The target is a DUF2795 domain-containing protein from Geodermatophilaceae, possibly a single domain of a longer chain. The binder is an antibody Fv, with residues numbered sequentially along each chain.

Target sequence: MTDPHQSATSPGMGQGDVEHRAAIAEALGKEVWPADRETLVAKAQESNAPGRVLADLRRLPEGQRFENVQEVARALGIGTEQHRF

Starting binder: VH: DVQLQESGPSLVKPSQTLSLTCSVTGDSVTSYAWSWIRKFPGNRLEYMGYVTVQGDTHYNPSLKSRISITRDTSKNQYYLDLNSVTTEDTATYYCANSSLRYWGQGTLVTVSA VL: DIVLTQSPATLSVTPGNSVSLSCRASQSKSYFIHWYQQKSHESPRLLIKAKSTLMSGIPSRFSGSGSGTDFTLSINSVETEDFGMYFCQQDKGRYDTFGGGTKLEIK

The site on the target spans a loop around Pro34 and Asp36, a helical stretch from Glu38 to Glu46, and a loop from Glu62 to Glu67. All structures and outcomes here are computed predictions, untested by experiment. Each step mutates the parent, the best design so far, and is compared with it.

## Step 1: Light-chain 33

What happens with leucine in place of light-chain Ile33, in CDR-L1? Predicted binding is greatly reduced. Ile33 has no steady contact with the target, yet the mutant cannot be placed reliably. Contacts do not explain this; isoleucine may help shape the loop.

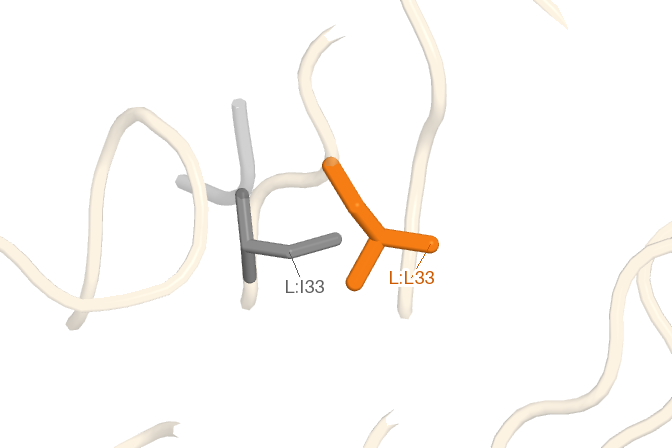
Leucine in place of light-chain Ile33, with the old side chain gray and the new one orange; target residues, blue in these close-ups, are too distant to appear. Only one of the repeated predictions is pictured each time, with dashes for its possible hydrogen bonds; the text follows the consensus of the predictions, so the two can differ.

## Step 2: Light-chain 96

How does leucine fare in place of light-chain Asp96, in CDR-L3? Predicted binding is essentially unchanged, and the parent stays. The salt bridge to target Arg65 gives way to a glancing contact. Arg65 also loses its hydrogen bond to the backbone of heavy-chain Ser98 but gains one to that of light-chain Gly93, which may compensate.

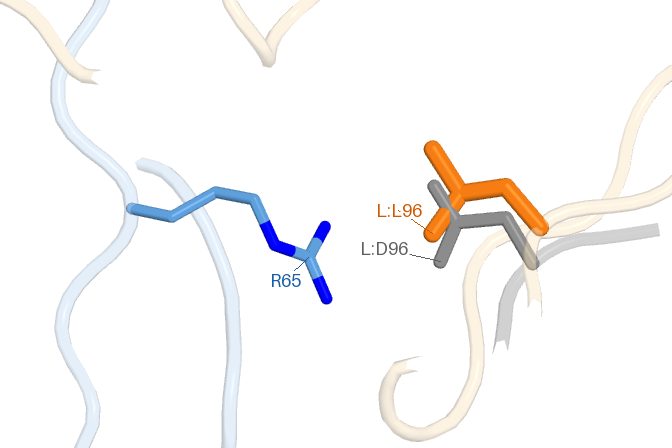
Leucine in place of light-chain Asp96, with target Arg65.

## Step 3: Heavy-chain 53

What about glutamate in place of heavy-chain Val53, in CDR-H2? The predicted effect is negative. Valine rests against target Gln64, whereas the mutant has no dependable pose. An added negative charge may be unwelcome beside this acidic target loop.

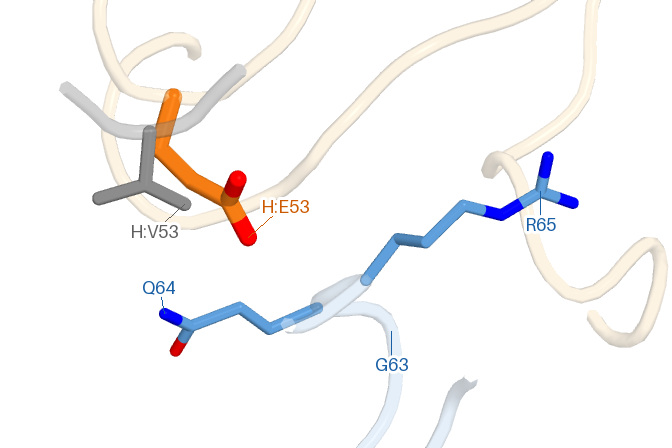
Glutamate in place of heavy-chain Val53, with target Gly63, Gln64 and Arg65.

## Step 4: Light-chain 91

What does phenylalanine do in place of light-chain Asp91, in CDR-L3? It makes a poorer predicted binder. Aspartate sits near the like charge of target Asp36, while phenylalanine removes that pairing and packs against target Pro34 and Arg65. Heavy-chain Ser98 and Arg101 gain contacts too. These apparent gains leave the result unexplained, and Asp91 stays.

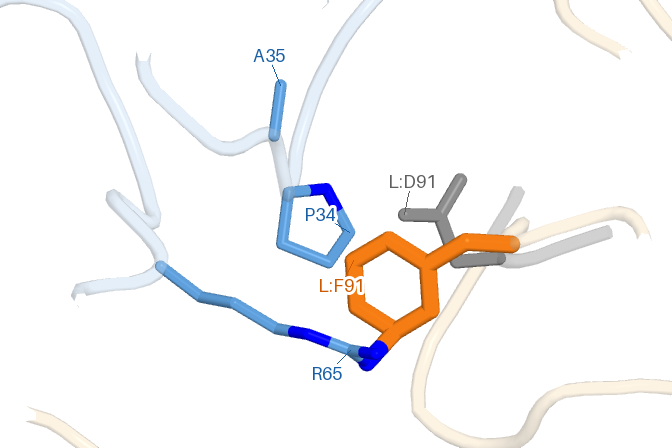
Phenylalanine in place of light-chain Asp91, with target Pro34, Ala35 and Arg65.

## Step 5: Light-chain 32

Does tyrosine in place of light-chain Phe32, in CDR-L1, make a difference? The predicted effect is about neutral, so the parent stays. Phenylalanine lies against target Thr39, Ala42 and Lys43. Tyrosine keeps Thr39 and trades the others for packing and a hydrogen bond with Glu46, apparently an even exchange.

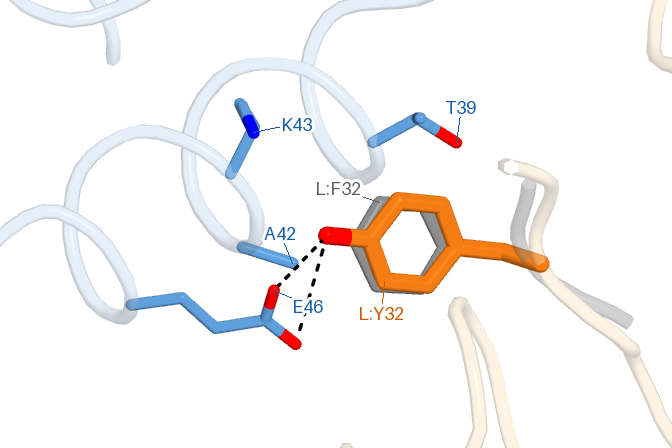
Tyrosine in place of light-chain Phe32, with target Thr39, Ala42, Lys43 and Glu46.

## Step 6: Heavy-chain 99

What follows from arginine in place of heavy-chain Ser99, in CDR-H3? The mutation is computed to be strongly unfavorable. Serine only grazes target Asp36 and Gly63, and with arginine the pose becomes uncertain. Pairing with Asp36 might look attractive, but there is probably too little room for so long a side chain.

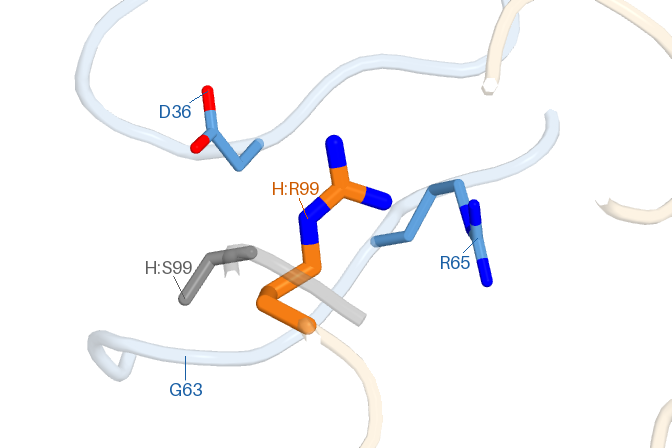
Arginine in place of heavy-chain Ser99, with target Asp36, Gly63 and Arg65.

## Step 7: Light-chain 51

How does arginine compare in place of light-chain Lys51, in CDR-L2? Predicted binding stays about level, and lysine is retained. Both side chains are positive and merely brush target Glu46, so the interface changes little.

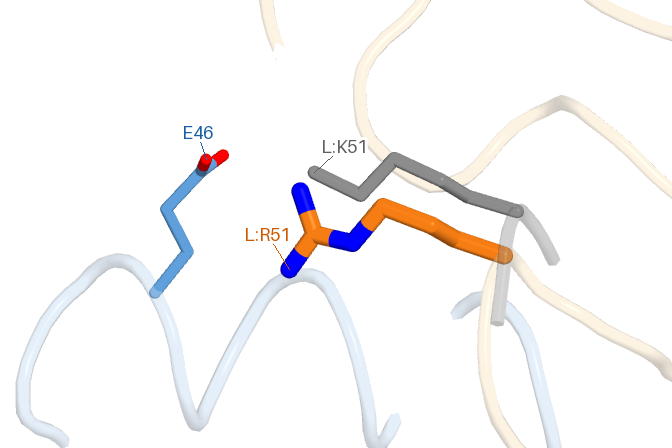
Arginine in place of light-chain Lys51, with target Glu46.

## Step 8: Light-chain 94

What comes of histidine in place of light-chain Arg94, in CDR-L3? Predicted binding is improved, and this design becomes the parent. Arginine has no stable contact, whereas histidine packs against target Pro34 and hydrogen-bonds to Glu67, which loses its bond to heavy-chain Tyr50. A compact polar ring seems suited to meeting both a proline and a carboxylate.

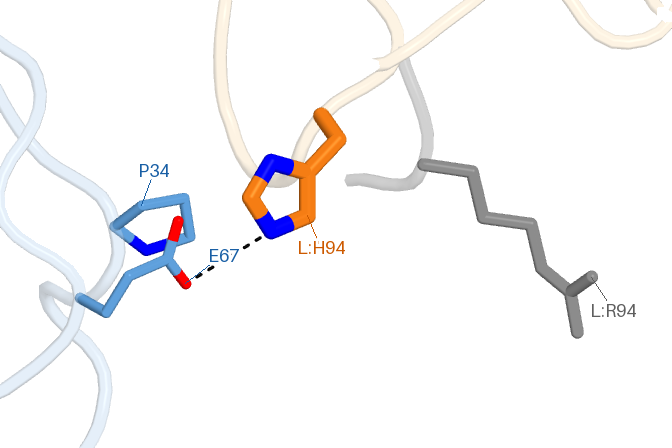
Histidine in place of light-chain Arg94, with target Pro34 and Glu67 and the old binder laid onto the new pose.

## Step 9: Light-chain 29 and 53

What if the light chain takes isoleucine in place of Lys29, in CDR-L1, and valine in place of Thr53, in CDR-L2? The pair is computed to be unfavorable. Neither original residue holds the target steadily, nor does isoleucine, and valine just skims target Glu38. Heavy-chain Tyr50 regains its hydrogen bond to target Glu67, while heavy-chain Tyr102 loses one to Glu62. Neither mutation can be singled out.

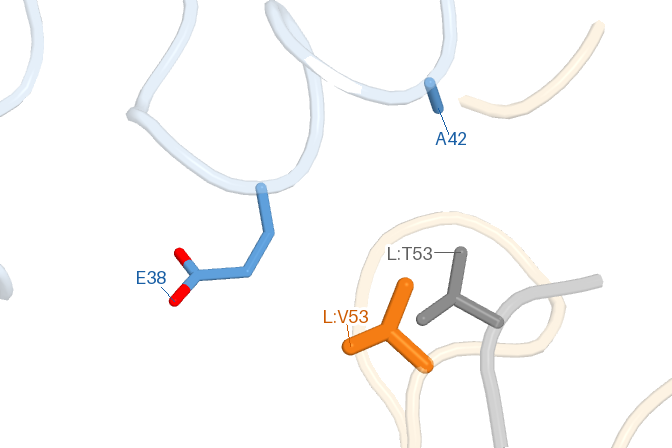
Valine in place of light-chain Thr53, with target Glu38 and Ala42.

## Step 10: Heavy-chain 98

What is the effect of tryptophan in place of heavy-chain Ser98, in CDR-H3? The result is a far poorer predicted binder. Serine's backbone hydrogen-bonds to target Arg65, and the mutant finds no convincing pose. The bulky ring probably crowds the space between the two target loops.

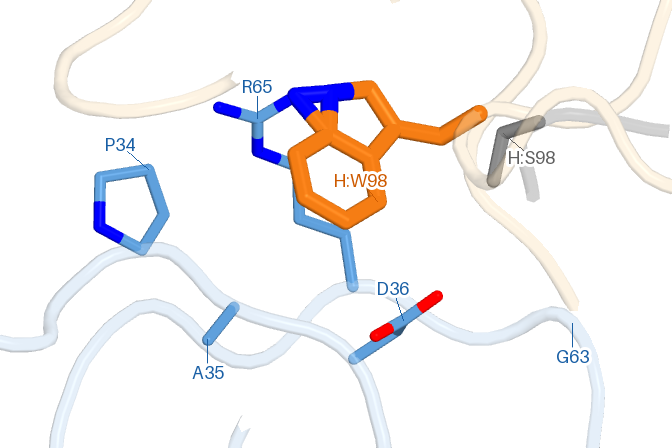
Tryptophan in place of heavy-chain Ser98, with target Pro34, Ala35, Asp36, Gly63 and Arg65.

## Step 11: Light-chain 32

How does the design respond to arginine in place of light-chain Phe32? Predicted binding is sharply reduced. In this parent, phenylalanine packs against target Val32 and Thr39; with arginine, no reliable pose emerges. A flexible, charged side chain is likely a poor cover for this largely nonpolar patch.

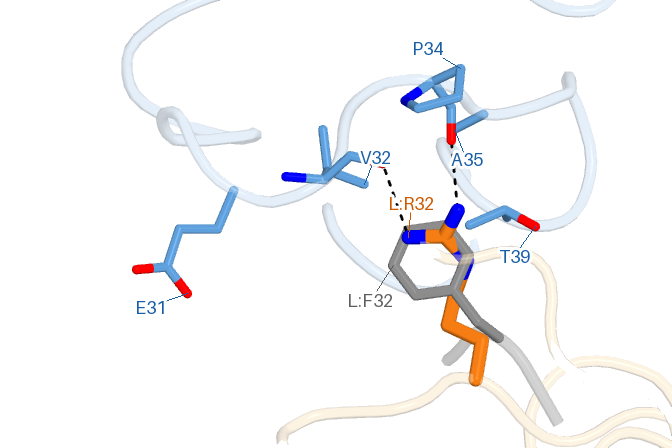
Arginine in place of light-chain Phe32, with target Glu31, Val32, Pro34, Ala35 and Thr39.

## Step 12: Heavy-chain 98 and 102

What happens in heavy-chain CDR-H3 with tryptophan in place of Ser98 and histidine in place of Tyr102? The predicted effect is strongly negative. The parent's Ser98 bonds to target Arg65, and its Tyr102 packs against and hydrogen-bonds to Glu62, but the mutant's placement is uncertain. Tryptophan alone causes a large predicted loss, so little can be learned about histidine.

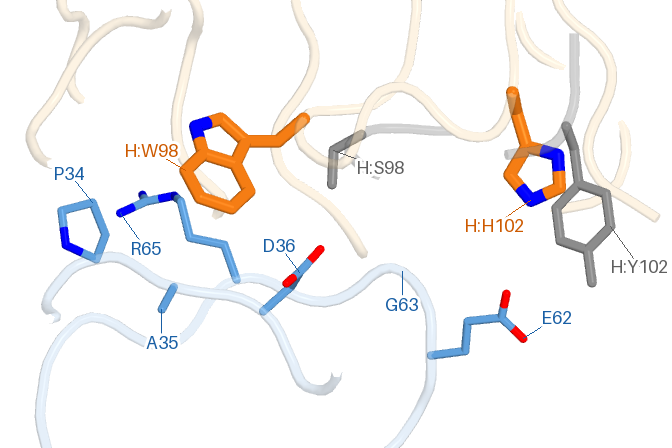
Tryptophan and histidine in place of heavy-chain Ser98 and Tyr102, with target Pro34, Ala35, Asp36, Glu62, Gly63 and Arg65.

## Step 13: Light-chain 32

And asparagine in place of light-chain Phe32? This is computed to be highly unfavorable. Packing against target Val32 and Thr39 dwindles to a light touch, and heavy-chain Tyr102 loses its bond to target Glu62. Heavy-chain Ser99 and light-chain Lys92 gain packing on target Asp36 and Glu31, respectively. Taken with tyrosine and arginine, the result suggests that position 32 needs an aromatic ring.

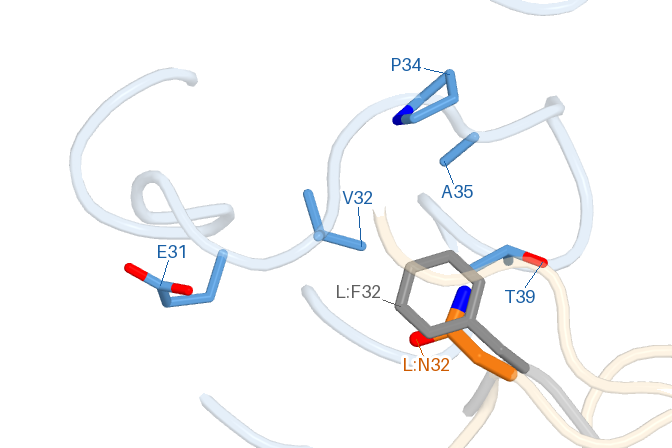
Asparagine in place of light-chain Phe32, with target Glu31, Val32, Pro34, Ala35 and Thr39.

## Step 14: Heavy-chain 101 and light-chain 31

What do tyrosine in place of heavy-chain Arg101, in CDR-H3, and histidine in place of light-chain Tyr31, in CDR-L1, do together? They give a better predicted binder, which becomes the parent. Position 101 exchanges a salt bridge with target Glu62 for packing against Glu62 and Gly63. Position 31 keeps target Ala42, leaves Lys43 and Glu46, and gains a backbone hydrogen bond to Thr39.

Elsewhere, heavy-chain Tyr32 meets target Gln64 as Val53 leaves it, heavy-chain Tyr50 and Thr52 engage target Glu67, and heavy-chain Tyr102 loses its bond to Glu62. Light-chain Asp91 is no longer close to target Asp36. The overall fit may be better, but the credit belongs to the pair.

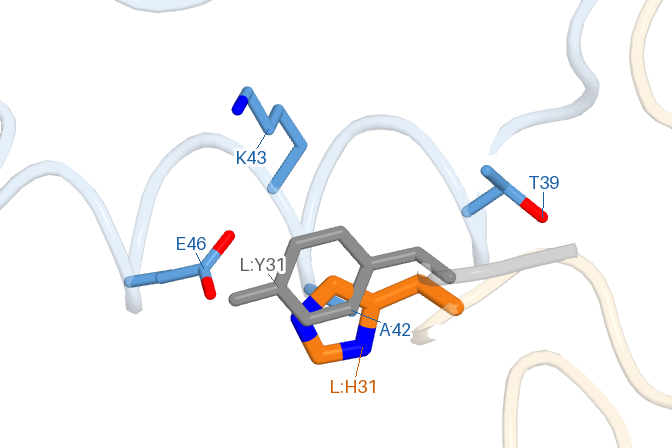
Histidine in place of light-chain Tyr31, with target Thr39, Ala42, Lys43 and Glu46.

## Step 15: Light-chain 94

What does methionine bring in place of light-chain His94? Predicted binding is much reduced, and no trustworthy pose remains. Histidine packs against target Pro34 and hydrogen-bonds to Glu67. Methionine has neither a ring nor a hydrogen-bond donor in its side chain, which may explain the loss.

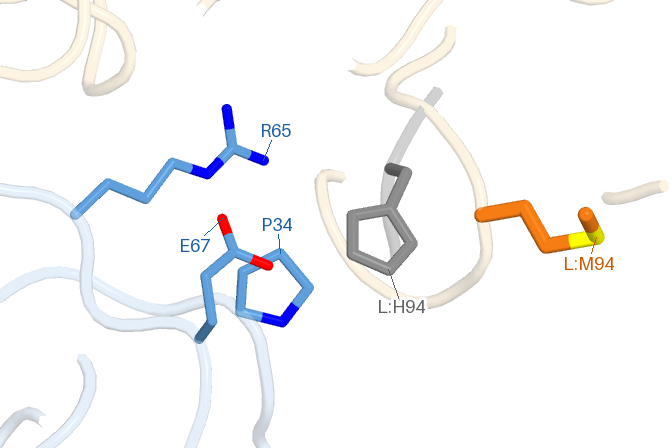
Methionine in place of light-chain His94, with target Pro34, Arg65 and Glu67.

## Step 16: Heavy-chain 53 and 101

How does the heavy chain take proline in place of Val53 and threonine in place of Tyr101? The combination is a much poorer predicted binder. Val53 has no steady contact in this parent, while Tyr101 covers target Glu62 and Gly63; the mutant cannot be positioned with confidence. Proline could distort CDR-H2, threonine could be too short, or both.

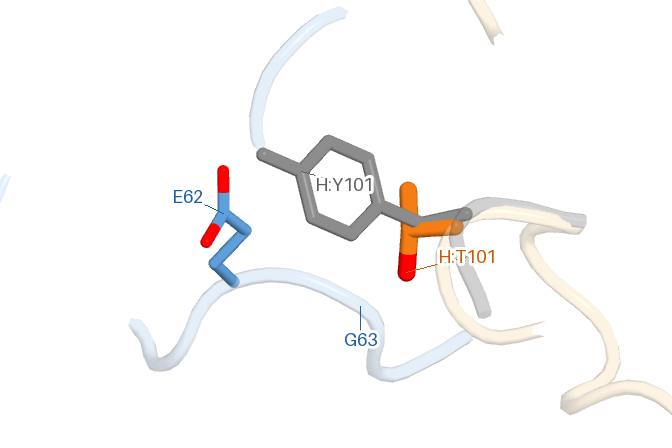
Threonine in place of heavy-chain Tyr101, with target Glu62 and Gly63 and the variant laid onto the parent's pose.

## Step 17: Heavy-chain 101

What changes with phenylalanine in place of heavy-chain Tyr101? The predicted effect is large and negative. The ring keeps target Glu62 but leaves Gly63. Hydrogen bonds also vanish from heavy-chain Tyr47 to target Arg65 and from light-chain His94 to target Glu67. Only a hydroxyl is removed, so a polar tip, which arginine also has, may help seat the binder on this acidic surface.

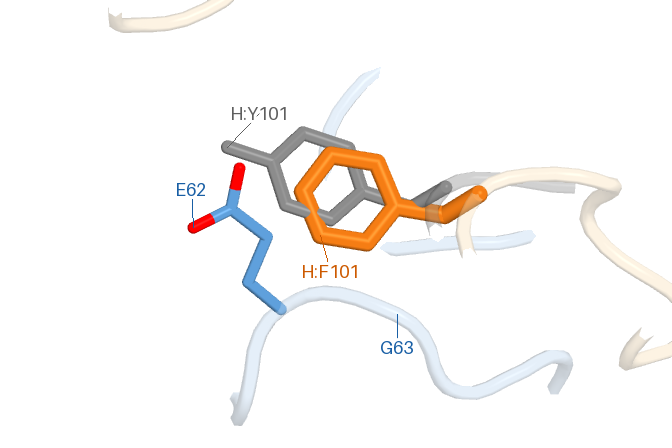
Phenylalanine in place of heavy-chain Tyr101, with target Glu62 and Gly63.

## Step 18: Heavy-chain 97

What results from leucine in place of heavy-chain Asn97, in CDR-H3? The mutation is computed to be favorable and is kept. A hydrogen bond to the backbone of target Gly63 becomes packing against it, plausibly because glycine leaves room for close nonpolar contact. Heavy-chain Tyr102 recovers its bond to target Glu62.

The gain comes even though light-chain Asp91 is again near target Asp36 and several contacts lapse: heavy-chain Ser99 with target Asp36, light-chain His31 with target Thr39, and light-chain Ala50 with target Glu38.

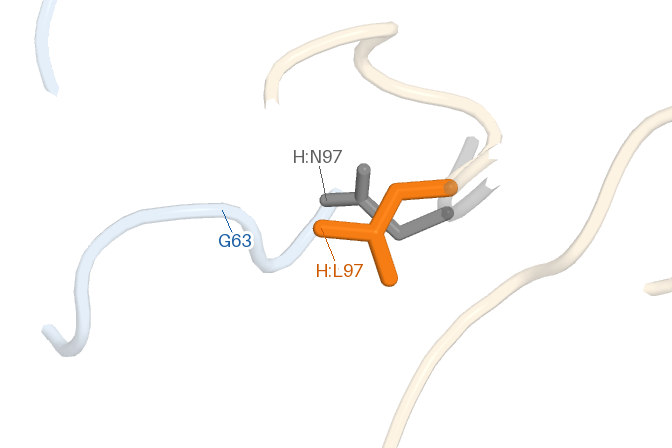
Leucine in place of heavy-chain Asn97, with target Gly63.

## What this target wants

The best design carries heavy-chain Leu97 and Tyr101 with light-chain His31 and His94. It is a far better predicted binder than the start, and its interface is modelled with confidence.

Final binder: VH: DVQLQESGPSLVKPSQTLSLTCSVTGDSVTSYAWSWIRKFPGNRLEYMGYVTVQGDTHYNPSLKSRISITRDTSKNQYYLDLNSVTTEDTATYYCALSSLYYWGQGTLVTVSA VL: DIVLTQSPATLSVTPGNSVSLSCRASQSKSHFIHWYQQKSHESPRLLIKAKSTLMSGIPSRFSGSGSGTDFTLSINSVETEDFGMYFCQQDKGHYDTFGGGTKLEIK

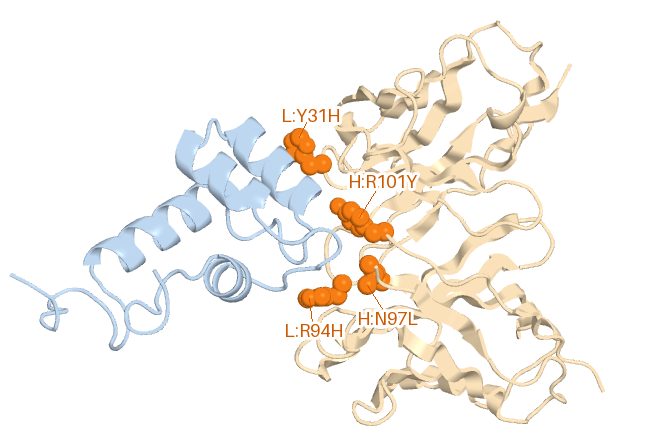
The final complex, with the target pale blue, the binder pale orange and side chains that differ from the start as orange spheres.

The predictions favor a close fit around the target loop from Glu62 to Glu67. Heavy-chain Tyr32 and Leu97 pack against target Gly63, and small serines at heavy-chain 98 and 99 hydrogen-bond to the loop. Target Arg65 is also held by heavy-chain Tyr47 and Tyr50, the light-chain CDR-L3 backbone, and a seemingly replaceable salt bridge from light-chain Asp96.

For the target's glutamates, the predictions favor rings that can hydrogen-bond. Heavy-chain Tyr101 now bonds to Glu38, heavy-chain Tyr102 to Glu62, light-chain His31 to Glu46, and both heavy-chain Tyr50 and light-chain His94 to Glu67. Target Val32 and Thr39 suit an aromatic residue at light-chain 32, while light-chain Lys49 pairs with target Asp36.

The predictions argue against bulk at heavy-chain 98 and 99, glutamate at heavy-chain 53, and losing the hydroxyl of heavy-chain Tyr101. In the light chain, they favor keeping the rings at 32 and 94, along with Ile33 and Asp91, whose computed value the contacts do not reveal.